# Mutations at the interface of a nanobody with an MJ1316 domain

A threonine in a surface loop, flanked by a proline and a glycine, marked the site examined here. The target was an MJ1316 RNA cyclic group end recognition domain-containing protein from the TACK group, and the binder was a nanobody. All structures and changes in binding were computed, and none was measured.

Target sequence: MKKAKVGSLVKNNTIAGILNKIKWSGEDLRSYAIVVVDRVSPTGIKEIPLSNNIAIKKDRLVVNEKVVIPIHRVVAVKKDGEVIWSRKTV

Starting nanobody: EVQLQESGGGLVQAGGSLRLSCAASGSLFGFLNMGWYRQAPGKQREVVAVIYSYGDTKYVDSVKGRFTISRDNAKNTVYLQMNSLKPEDTAVYYCNVDGSSRSGLAEWGKGTLVTVSS

Computed backbone of the complex, before any changes:
Amino acid sequence: MKKAKVGSLVKNNTIAGILNKIKWSGEDLRSYAIVVVDRVSPTGIKEIPLSNNIAIKKDRLVVNEKVVIPIHRVVAVKKDGEVIWSRKTV
Amino acid sequence: EVQLQESGGGLVQAGGSLRLSCAASGSLFGFLNMGWYRQAPGKQREVVAVIYSYGDTKYVDSVKGRFTISRDNAKNTVYLQMNSLKPEDTAVYYCNVDGSSRSGLAEWGKGTLVTVSS
Repeated sequence: MKKAKVGSLVKNNTIAGILNKIKWSGEDLRSYAIVVVDRVSPTGIKEIPLSNNIAIKKDRLVVNEKVVIPIHRVVAVKKDGEVIWSRKTV
Repeated sequence: EVQLQESGGGLVQAGGSLRLSCAASGSLFGFLNMGWYRQAPGKQREVVAVIYSYGDTKYVDSVKGRFTISRDNAKNTVYLQMNSLKPEDTAVYYCNVDGSSRSGLAEWGKGTLVTVSS
């Protein structure tokens, strides 16, 4: 089980760890998505399912070997449509 | 999904002021672009103002200089300060996430009625 043990999953400096734990958990990645800031989107955010090919680096994600997303732009992780981790604002 | 509730409408004389509030739910509010919209009887809903998550704002020309959109991310709230109100500003006012009708992030609320008398 990759869920946080004390309180919620912790701050953005552990997001690479959280995502790697999910990927190695054996759970169905189709049930997970990340939410990133996206200034092109009218809403300001974009969801990216973890079923995509996502390479997790220390400081960035590479989606489908093509799109690079700085890891600090990840603002939430969802499971089955529910936010299980989110970055704090102001 | 984001839940939205508008308040602050009422009856006001032309030249008066009102401040509308929009209470929003959810942990993602601070990252969302938010807007105020209005619908007069028999007309289509139109955008009034947008505030982006990064702070920039845009207004329809008819309200520039009179209306100010703002947000308080700690309170999950968007505001519309309406000054120098005119009878043509009479409408039901709604808040929503910008682009939400396509994304399904939020349903429209009931809105708040603003009536400006001459």

Residues were numbered sequentially along each chain, without an antibody scheme. The threonine, Thr43, shared its loop with Arg39, Pro42 and Gly44, and the site extended onto strands bearing Val37, Ile45, Val75 and Val83. Each trial mutated the best design so far, called the template.

## Trial 1. S53Y

The mutation S53Y, in CDR2, improved predicted binding and was carried forward. Serine had made no lasting contact, whereas tyrosine lay against the target's Val37, Arg39 and Gly44. Its broad ring probably covered a surface beyond the reach of the shorter side chain.

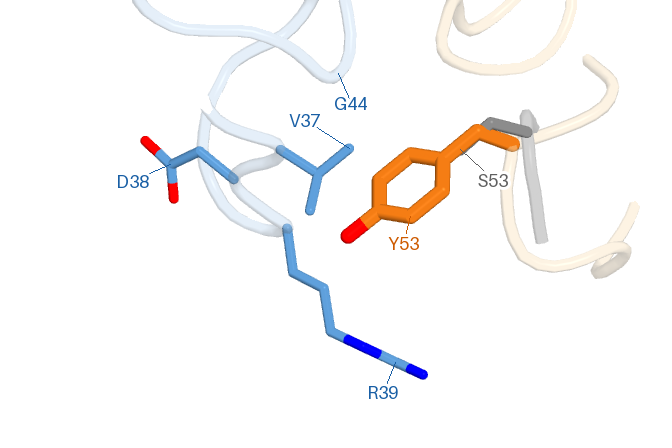
S53Y beside target Val37, Arg39 and Gly44, with the old side chain in gray, the new one in orange and target residues in blue. Dashes in these pictures mark polar contacts in a single prediction; some don't hold up in repeat predictions, and the text doesn't count them.

## Trial 2. N33E

With N33E in CDR1, the design ranked far worse. Asn33 had rested on the target's Thr43 and hydrogen-bonded to the backbone of Pro42, while its own backbone bonded to that of Thr43. The variant could not be placed reliably. A glutamate carboxylate cannot donate a hydrogen bond, which may have made it a poor partner for backbone carbonyls.

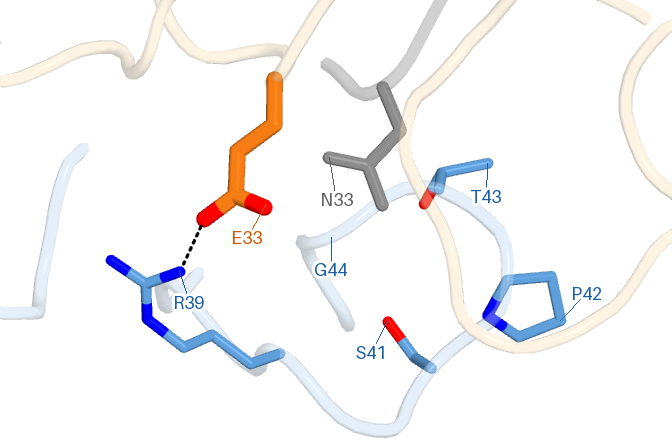
N33E beside target Pro42, Thr43 and Gly44.

## Trial 3. N33W and D98G

Combining N33W in CDR1 with D98G in CDR3 greatly reduced predicted binding. Both original residues had formed main-chain hydrogen bonds with the target's Thr43, and no dependable complex emerged after their replacement. Tryptophan may have crowded the loop, or glycine may have loosened CDR3, but the effects could not be separated.

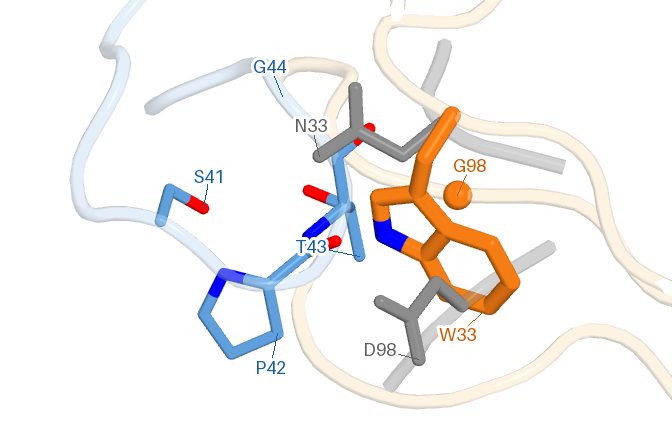
N33W and D98G laid onto the earlier pose, beside target Ser41 to Gly44.

## Trial 4. S27T and L32W

The CDR1 pair S27T and L32W ranked far worse than the template. Ser27 had only grazed the target's Val83 and Ser86, while Leu32 had sat against its Ile45. The variant's position was uncertain. An indole too bulky for that aliphatic contact was a plausible cause, although neither mutation was tested alone.

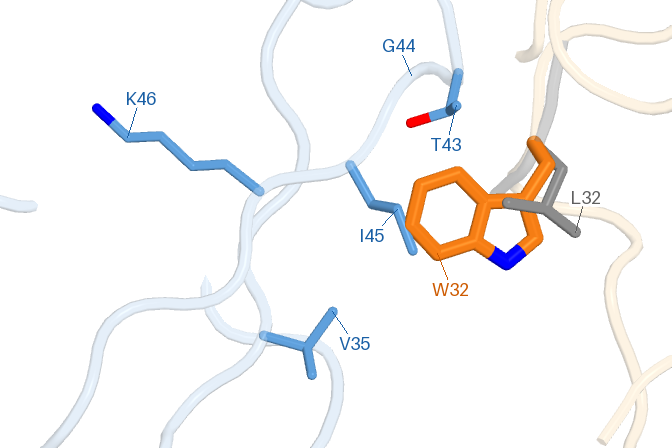
L32W superimposed on the earlier pose, near target Val35, Gly44 and Ile45.

## Trial 5. F31Y

F31Y, in CDR1, reduced predicted binding. Phenylalanine had packed against the target's Val37, Val75, Arg87 and Thr89. Tyrosine kept the valine and threonine contacts but exchanged packing on Arg87 for a hydrogen bond to its backbone. That bond apparently did not repay the lost packing or the cost of bringing a hydroxyl into a partly nonpolar patch.

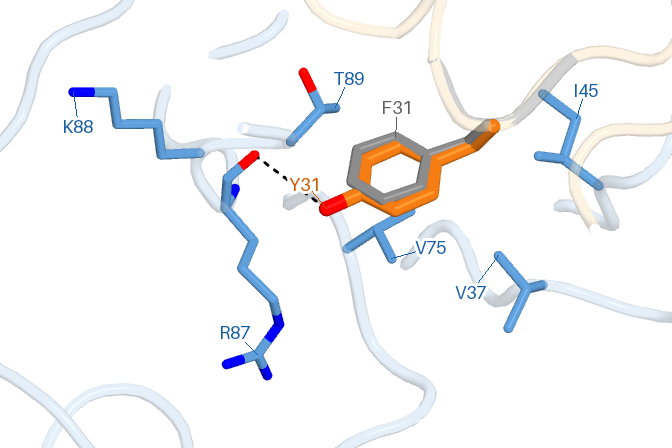
F31Y among target Val37, Val75, Arg87 and Thr89.

## Trial 6. N33T and Y53S

When N33T accompanied the reversion Y53S, the design ranked far worse. The mutations replaced both the asparagine bonded to the target's Pro42 and the ring covering its Val37, Arg39 and Gly44, and no convincing arrangement remained. Undoing the first trial probably contributed, so the cost of threonine itself was unknown.

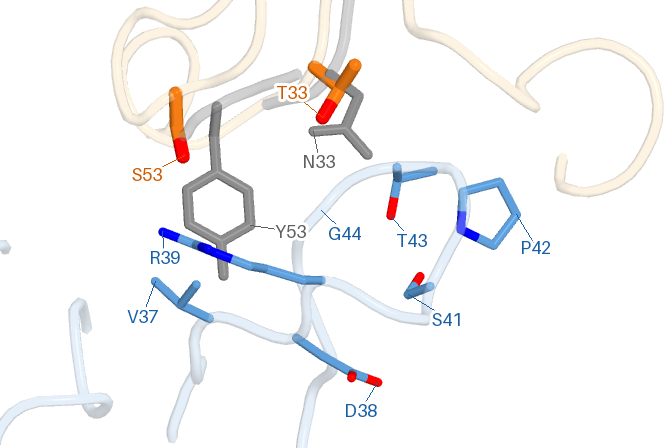
N33T and Y53S beside target Val37, Arg39, Pro42 and Thr43.

## Trial 7. V97W and S103A

The CDR3 mutations V97W and S103A together reduced predicted binding sharply. Val97 had packed against the target's Thr43, which Ser103 had merely brushed, and the variant had no well-defined position. There may have been too little room for tryptophan, though an effect of losing the serine hydroxyl could not be excluded.

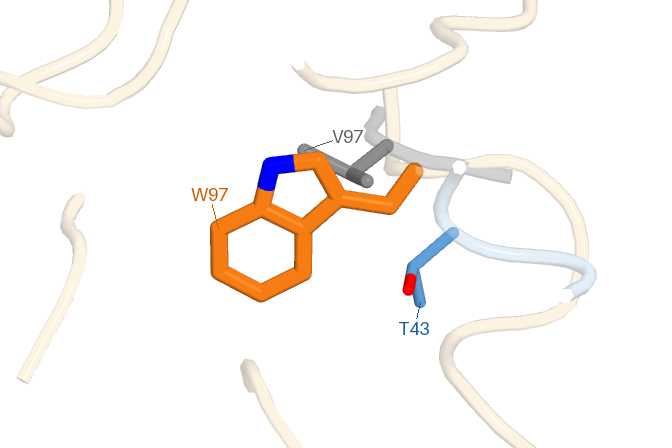
V97W next to target Thr43.

## Trial 8. Y53H

Y53H, in CDR2, ranked far worse. Tyrosine had spanned the target's Val37, Arg39 and Gly44, but with histidine the complex could not be modelled with confidence. The smaller, more polar ring was presumably a poor substitute on this surface.

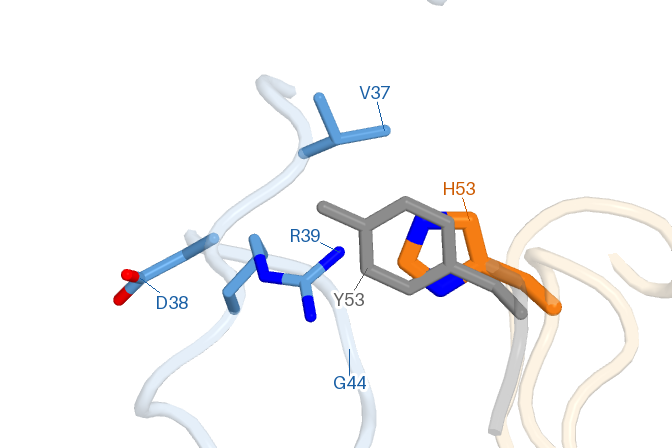
Y53H facing target Val37, Arg39 and Gly44.

## Trial 9. G30P

With G30P in CDR1, predicted binding improved, and the variant became the template. Glycine had scarcely reached the target's Thr89, whereas proline packed against it. Besides adding nonpolar surface, proline restricts the backbone and may have steadied the binder's neighbouring Phe31.

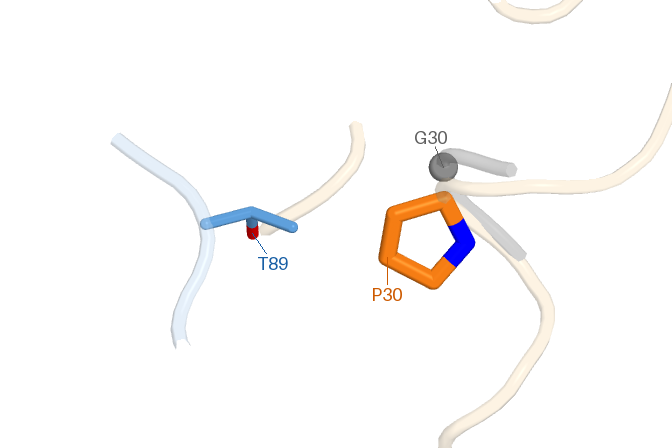
G30P next to target Thr89.

## Trial 10. S100G

S100G, in CDR3, left predicted binding essentially unchanged and was not retained. Neither residue made a persistent contact with the target, consistent with a side chain lying outside the interface.

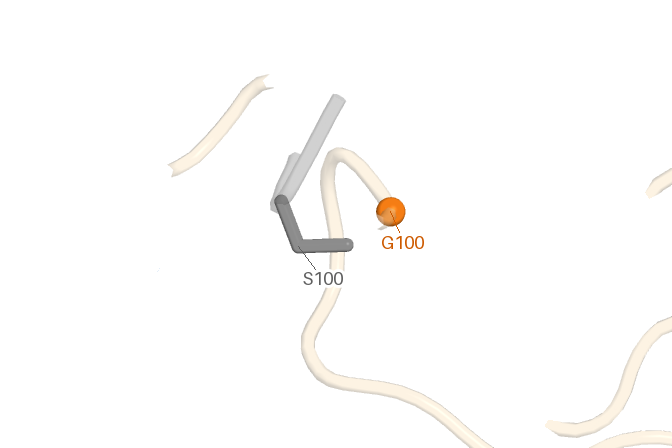
S100G, with no target residue near enough to be drawn.

## Trial 11. Y53F

The mutation Y53F greatly reduced predicted binding. Only a hydroxyl was removed from the ring lying on the target's Val37, Arg39 and Gly44, yet no reliable placement survived. This suggested that the hydroxyl mattered, but no hydrogen bond had been identified for it, and the contacts did not explain so large a loss.

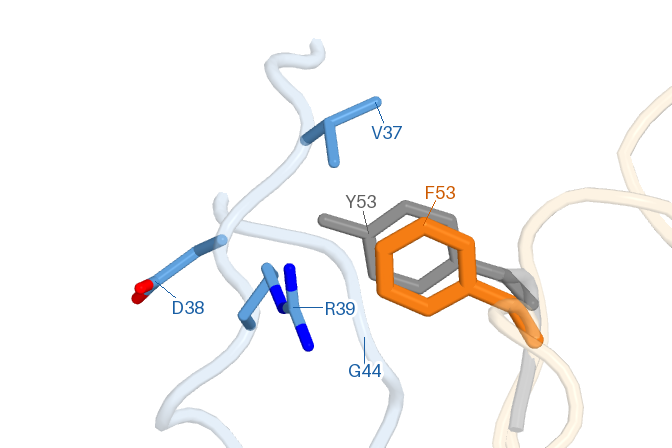
Y53F beside target Val37, Arg39 and Gly44.

## Trial 12. L32K and Y53I

A design carrying L32K in CDR1 and Y53I in CDR2 ranked far worse. Leu32 had met the target's Ile45, and Tyr53 its Val37, Arg39 and Gly44, while the variant's contacts could not be established. Lysine brought charge to a nonpolar contact, and isoleucine lacked both ring and hydroxyl. Either could have been responsible.

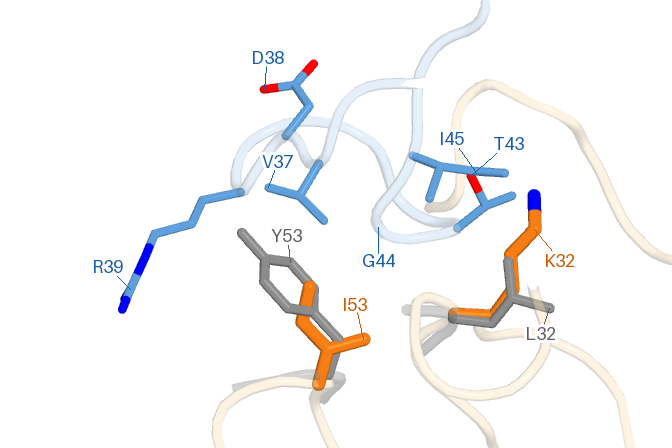
L32K and Y53I laid onto the earlier pose, near target Val37, Arg39 and Ile45.

## Trial 13. Y54I

After Y54I in CDR2, predicted binding was much reduced. Tyr54 had lain against the target's Arg39, and the isoleucine variant yielded no trustworthy complex. A flat aromatic face can pack well along arginine, an interaction that a branched aliphatic side chain probably could not reproduce.

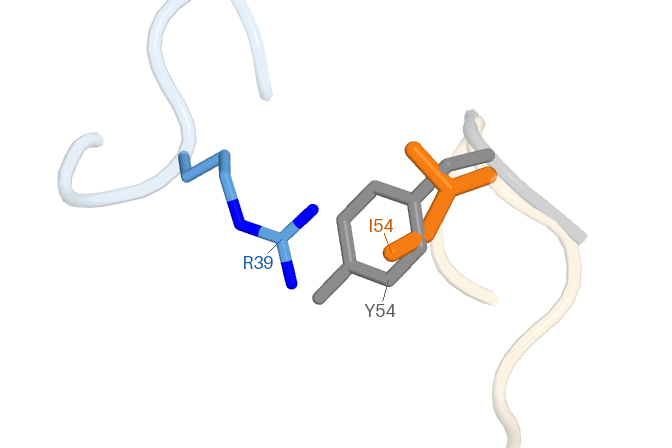
Y54I next to target Arg39.

## Trial 14. P30I and Y54V

P30I in CDR1, together with Y54V in CDR2, ranked far worse. Pro30 had contacted the target's Thr89 and Tyr54 its Arg39, and without them the binder's placement was unresolved. Given the preceding trial, loss of the tyrosine may have sufficed, leaving the effect of isoleucine at position 30 open.

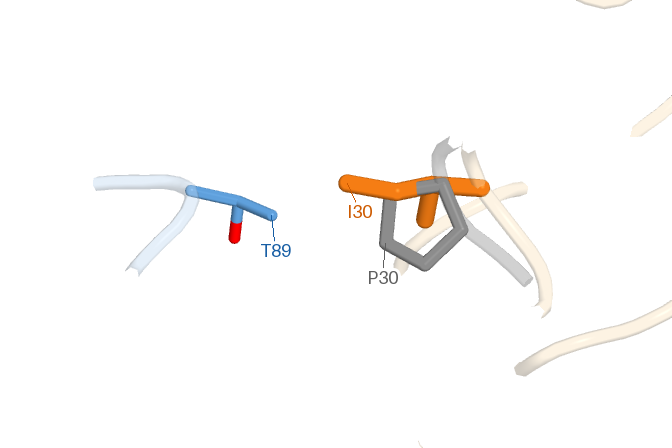
P30I beside target Thr89.

## Trial 15. S27P and D98P

Introducing S27P in CDR1 and D98P in CDR3 improved predicted binding, and both entered the template. Pro27 settled against the target's Val83, where serine had only skimmed Val83 and Ser86. Pro98 preserved the aspartate's packing on target Pro42 and its main-chain hydrogen bond with Thr43. Firmer packing, stiffer loops or removal of a charge may have helped, but neither mutation could be credited alone.

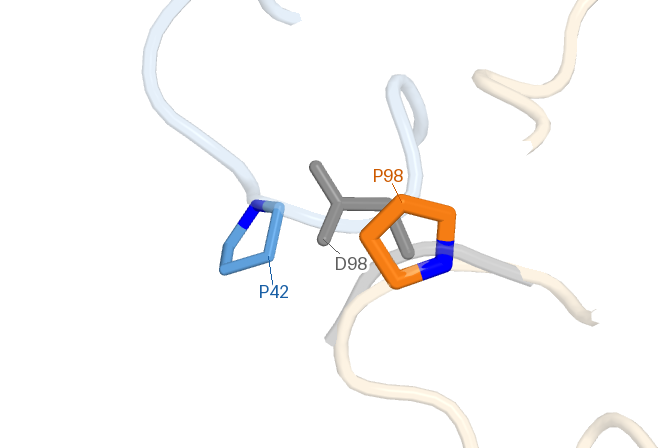
D98P next to target Pro42.

## Trial 16. N33R

N33R ranked worse than the template. Arginine kept the asparagine's contacts, added hydrogen bonds to the target backbone at Arg39 and Ser41, and packed on Pro42 and Gly44. Elsewhere, binder Leu28 reached target Val35, binder Phe31 traded target Val37 for Ser86, and binder Tyr53 lost target Arg39 and Gly44. The long side chain seemed to win its bonds at the expense of more valuable aromatic packing.

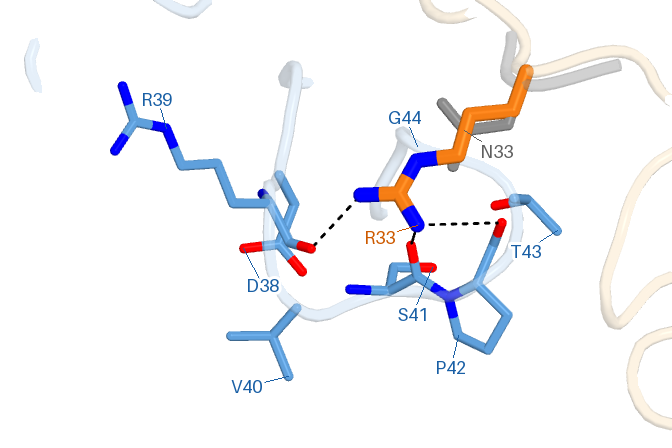
N33R along the target loop from Asp38 to Gly44.

## Trial 17. N33S

With N33S, predicted binding was strongly reduced. The main-chain bond to the target's Thr43 persisted, but packing on that residue and the hydrogen bond to Pro42 disappeared. Serine was probably too short to stand in for the amide, and a new contact between binder Tyr53 and target Asp38 did not compensate.

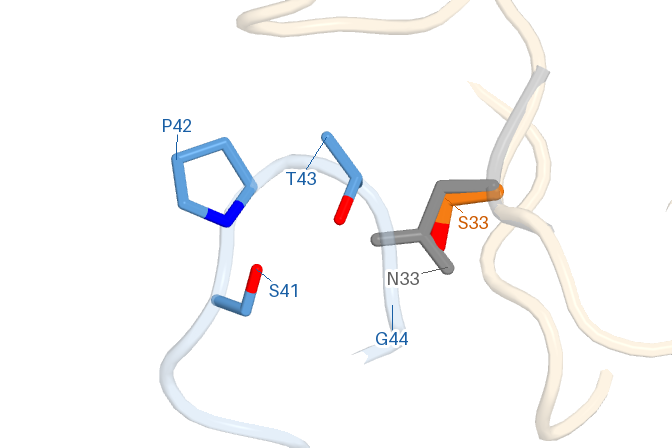
N33S beside target Ser41 to Gly44.

## Trial 18. L105Q

The CDR3 mutation L105Q ranked about the same, so the template kept leucine. Leu105 had packed against the target's Thr43, whereas glutamine made only glancing contact with its Ile45. The leucine contact therefore appeared to contribute little.

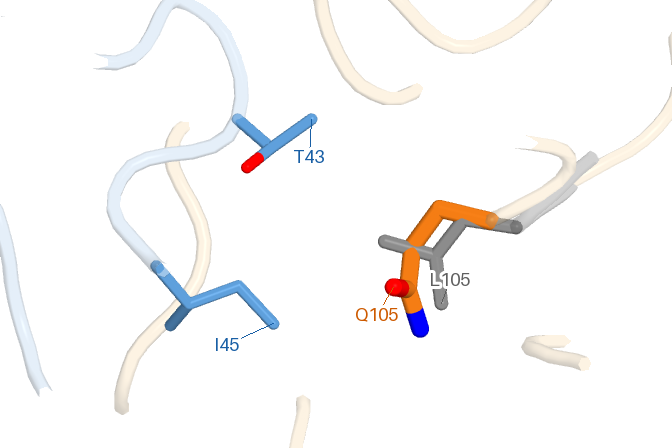
L105Q near target Thr43 and Ile45.

## Trial 19. P27V and G99L

Pairing P27V in CDR1 with G99L in CDR3 reduced predicted binding. Val27 kept the proline's contact with target Val83 and added Ser86. Leu99 packed on target Pro42, where glycine had lightly touched Pro42 and Thr43. Binder Glu1 also gained a salt bridge to target Lys78, binder Asn33 a hydrogen bond to the backbone of target Ser41, and binder Tyr53 a contact with target Asp38.

However, binder Leu28 left target Val83, and binder Pro98 lost its main-chain bond with target Thr43. These losses may have outweighed the gains, although they could not be assigned to either mutation.

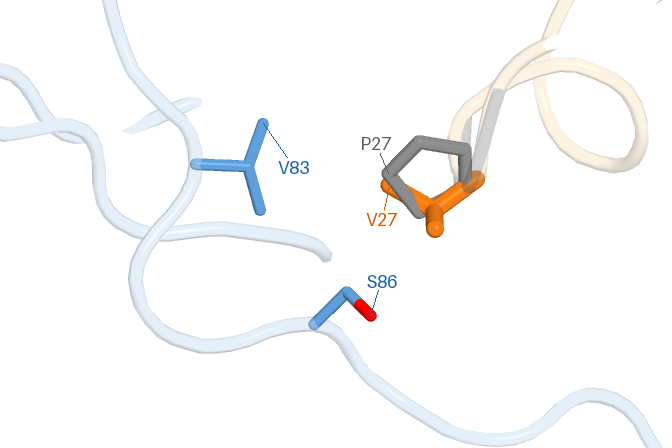
P27V beside target Val83 and Ser86.

## The resulting design and the preferences of the site

The best design was the template from trial 15, which carried S27P, G30P, S53Y and D98P. It ranked far better than the starting nanobody, and its interface was predicted with confidence.

Final sequence: EVQLQESGGGLVQAGGSLRLSCAASGPLFPFLNMGWYRQAPGKQREVVAVIYYYGDTKYVDSVKGRFTISRDNAKNTVYLQMNSLKPEDTAVYYCNVPGSSRSGLAEWGKGTLVTVSS

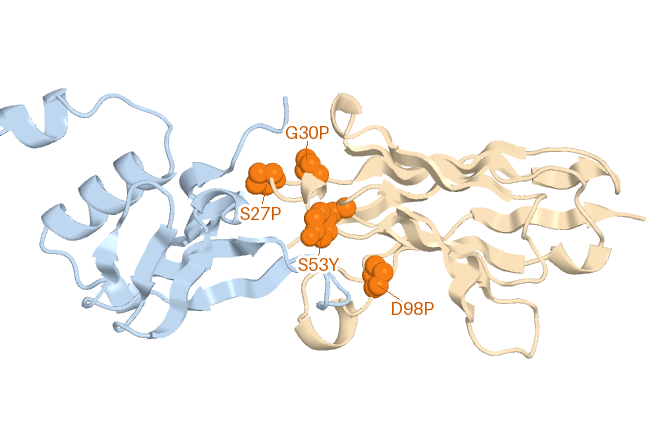
The whole final complex, with the target in pale blue, the binder in pale orange and the side chains changed by S27P, G30P, S53Y and D98P as orange spheres.

The predictions favored a binder that held the backbone of the target's Pro42 and Thr43 through Asn33 and Pro98, with Val97 alongside. Asparagine outranked glutamate, arginine and serine at position 33, suggesting a need for a hydrogen-bond donor of just that reach. Aromatic binder residues covered the neighbouring surface: Phe31 on the patch around target Val75, Tyr53 across target Val37, Arg39 and Gly44, and Tyr54 against target Arg39. Compact nonpolar side chains completed the interface, with binder Leu32 on target Ile45, Pro30 on target Thr89, and Pro27 and Leu28 on target Val83. Binder positions 100 and 105 each tolerated the one substitution tried.

The predictions disfavored replacing Asn33 or either of those tyrosines, even by a close relative, and adding a hydroxyl to Phe31. Bulk or charge at binder position 32 and bulk at 97 also looked unfavorable, though only in paired mutations. Overall, they favored added packing where the binder had made little contact, provided that the existing backbone bonds and aromatic contacts stayed intact.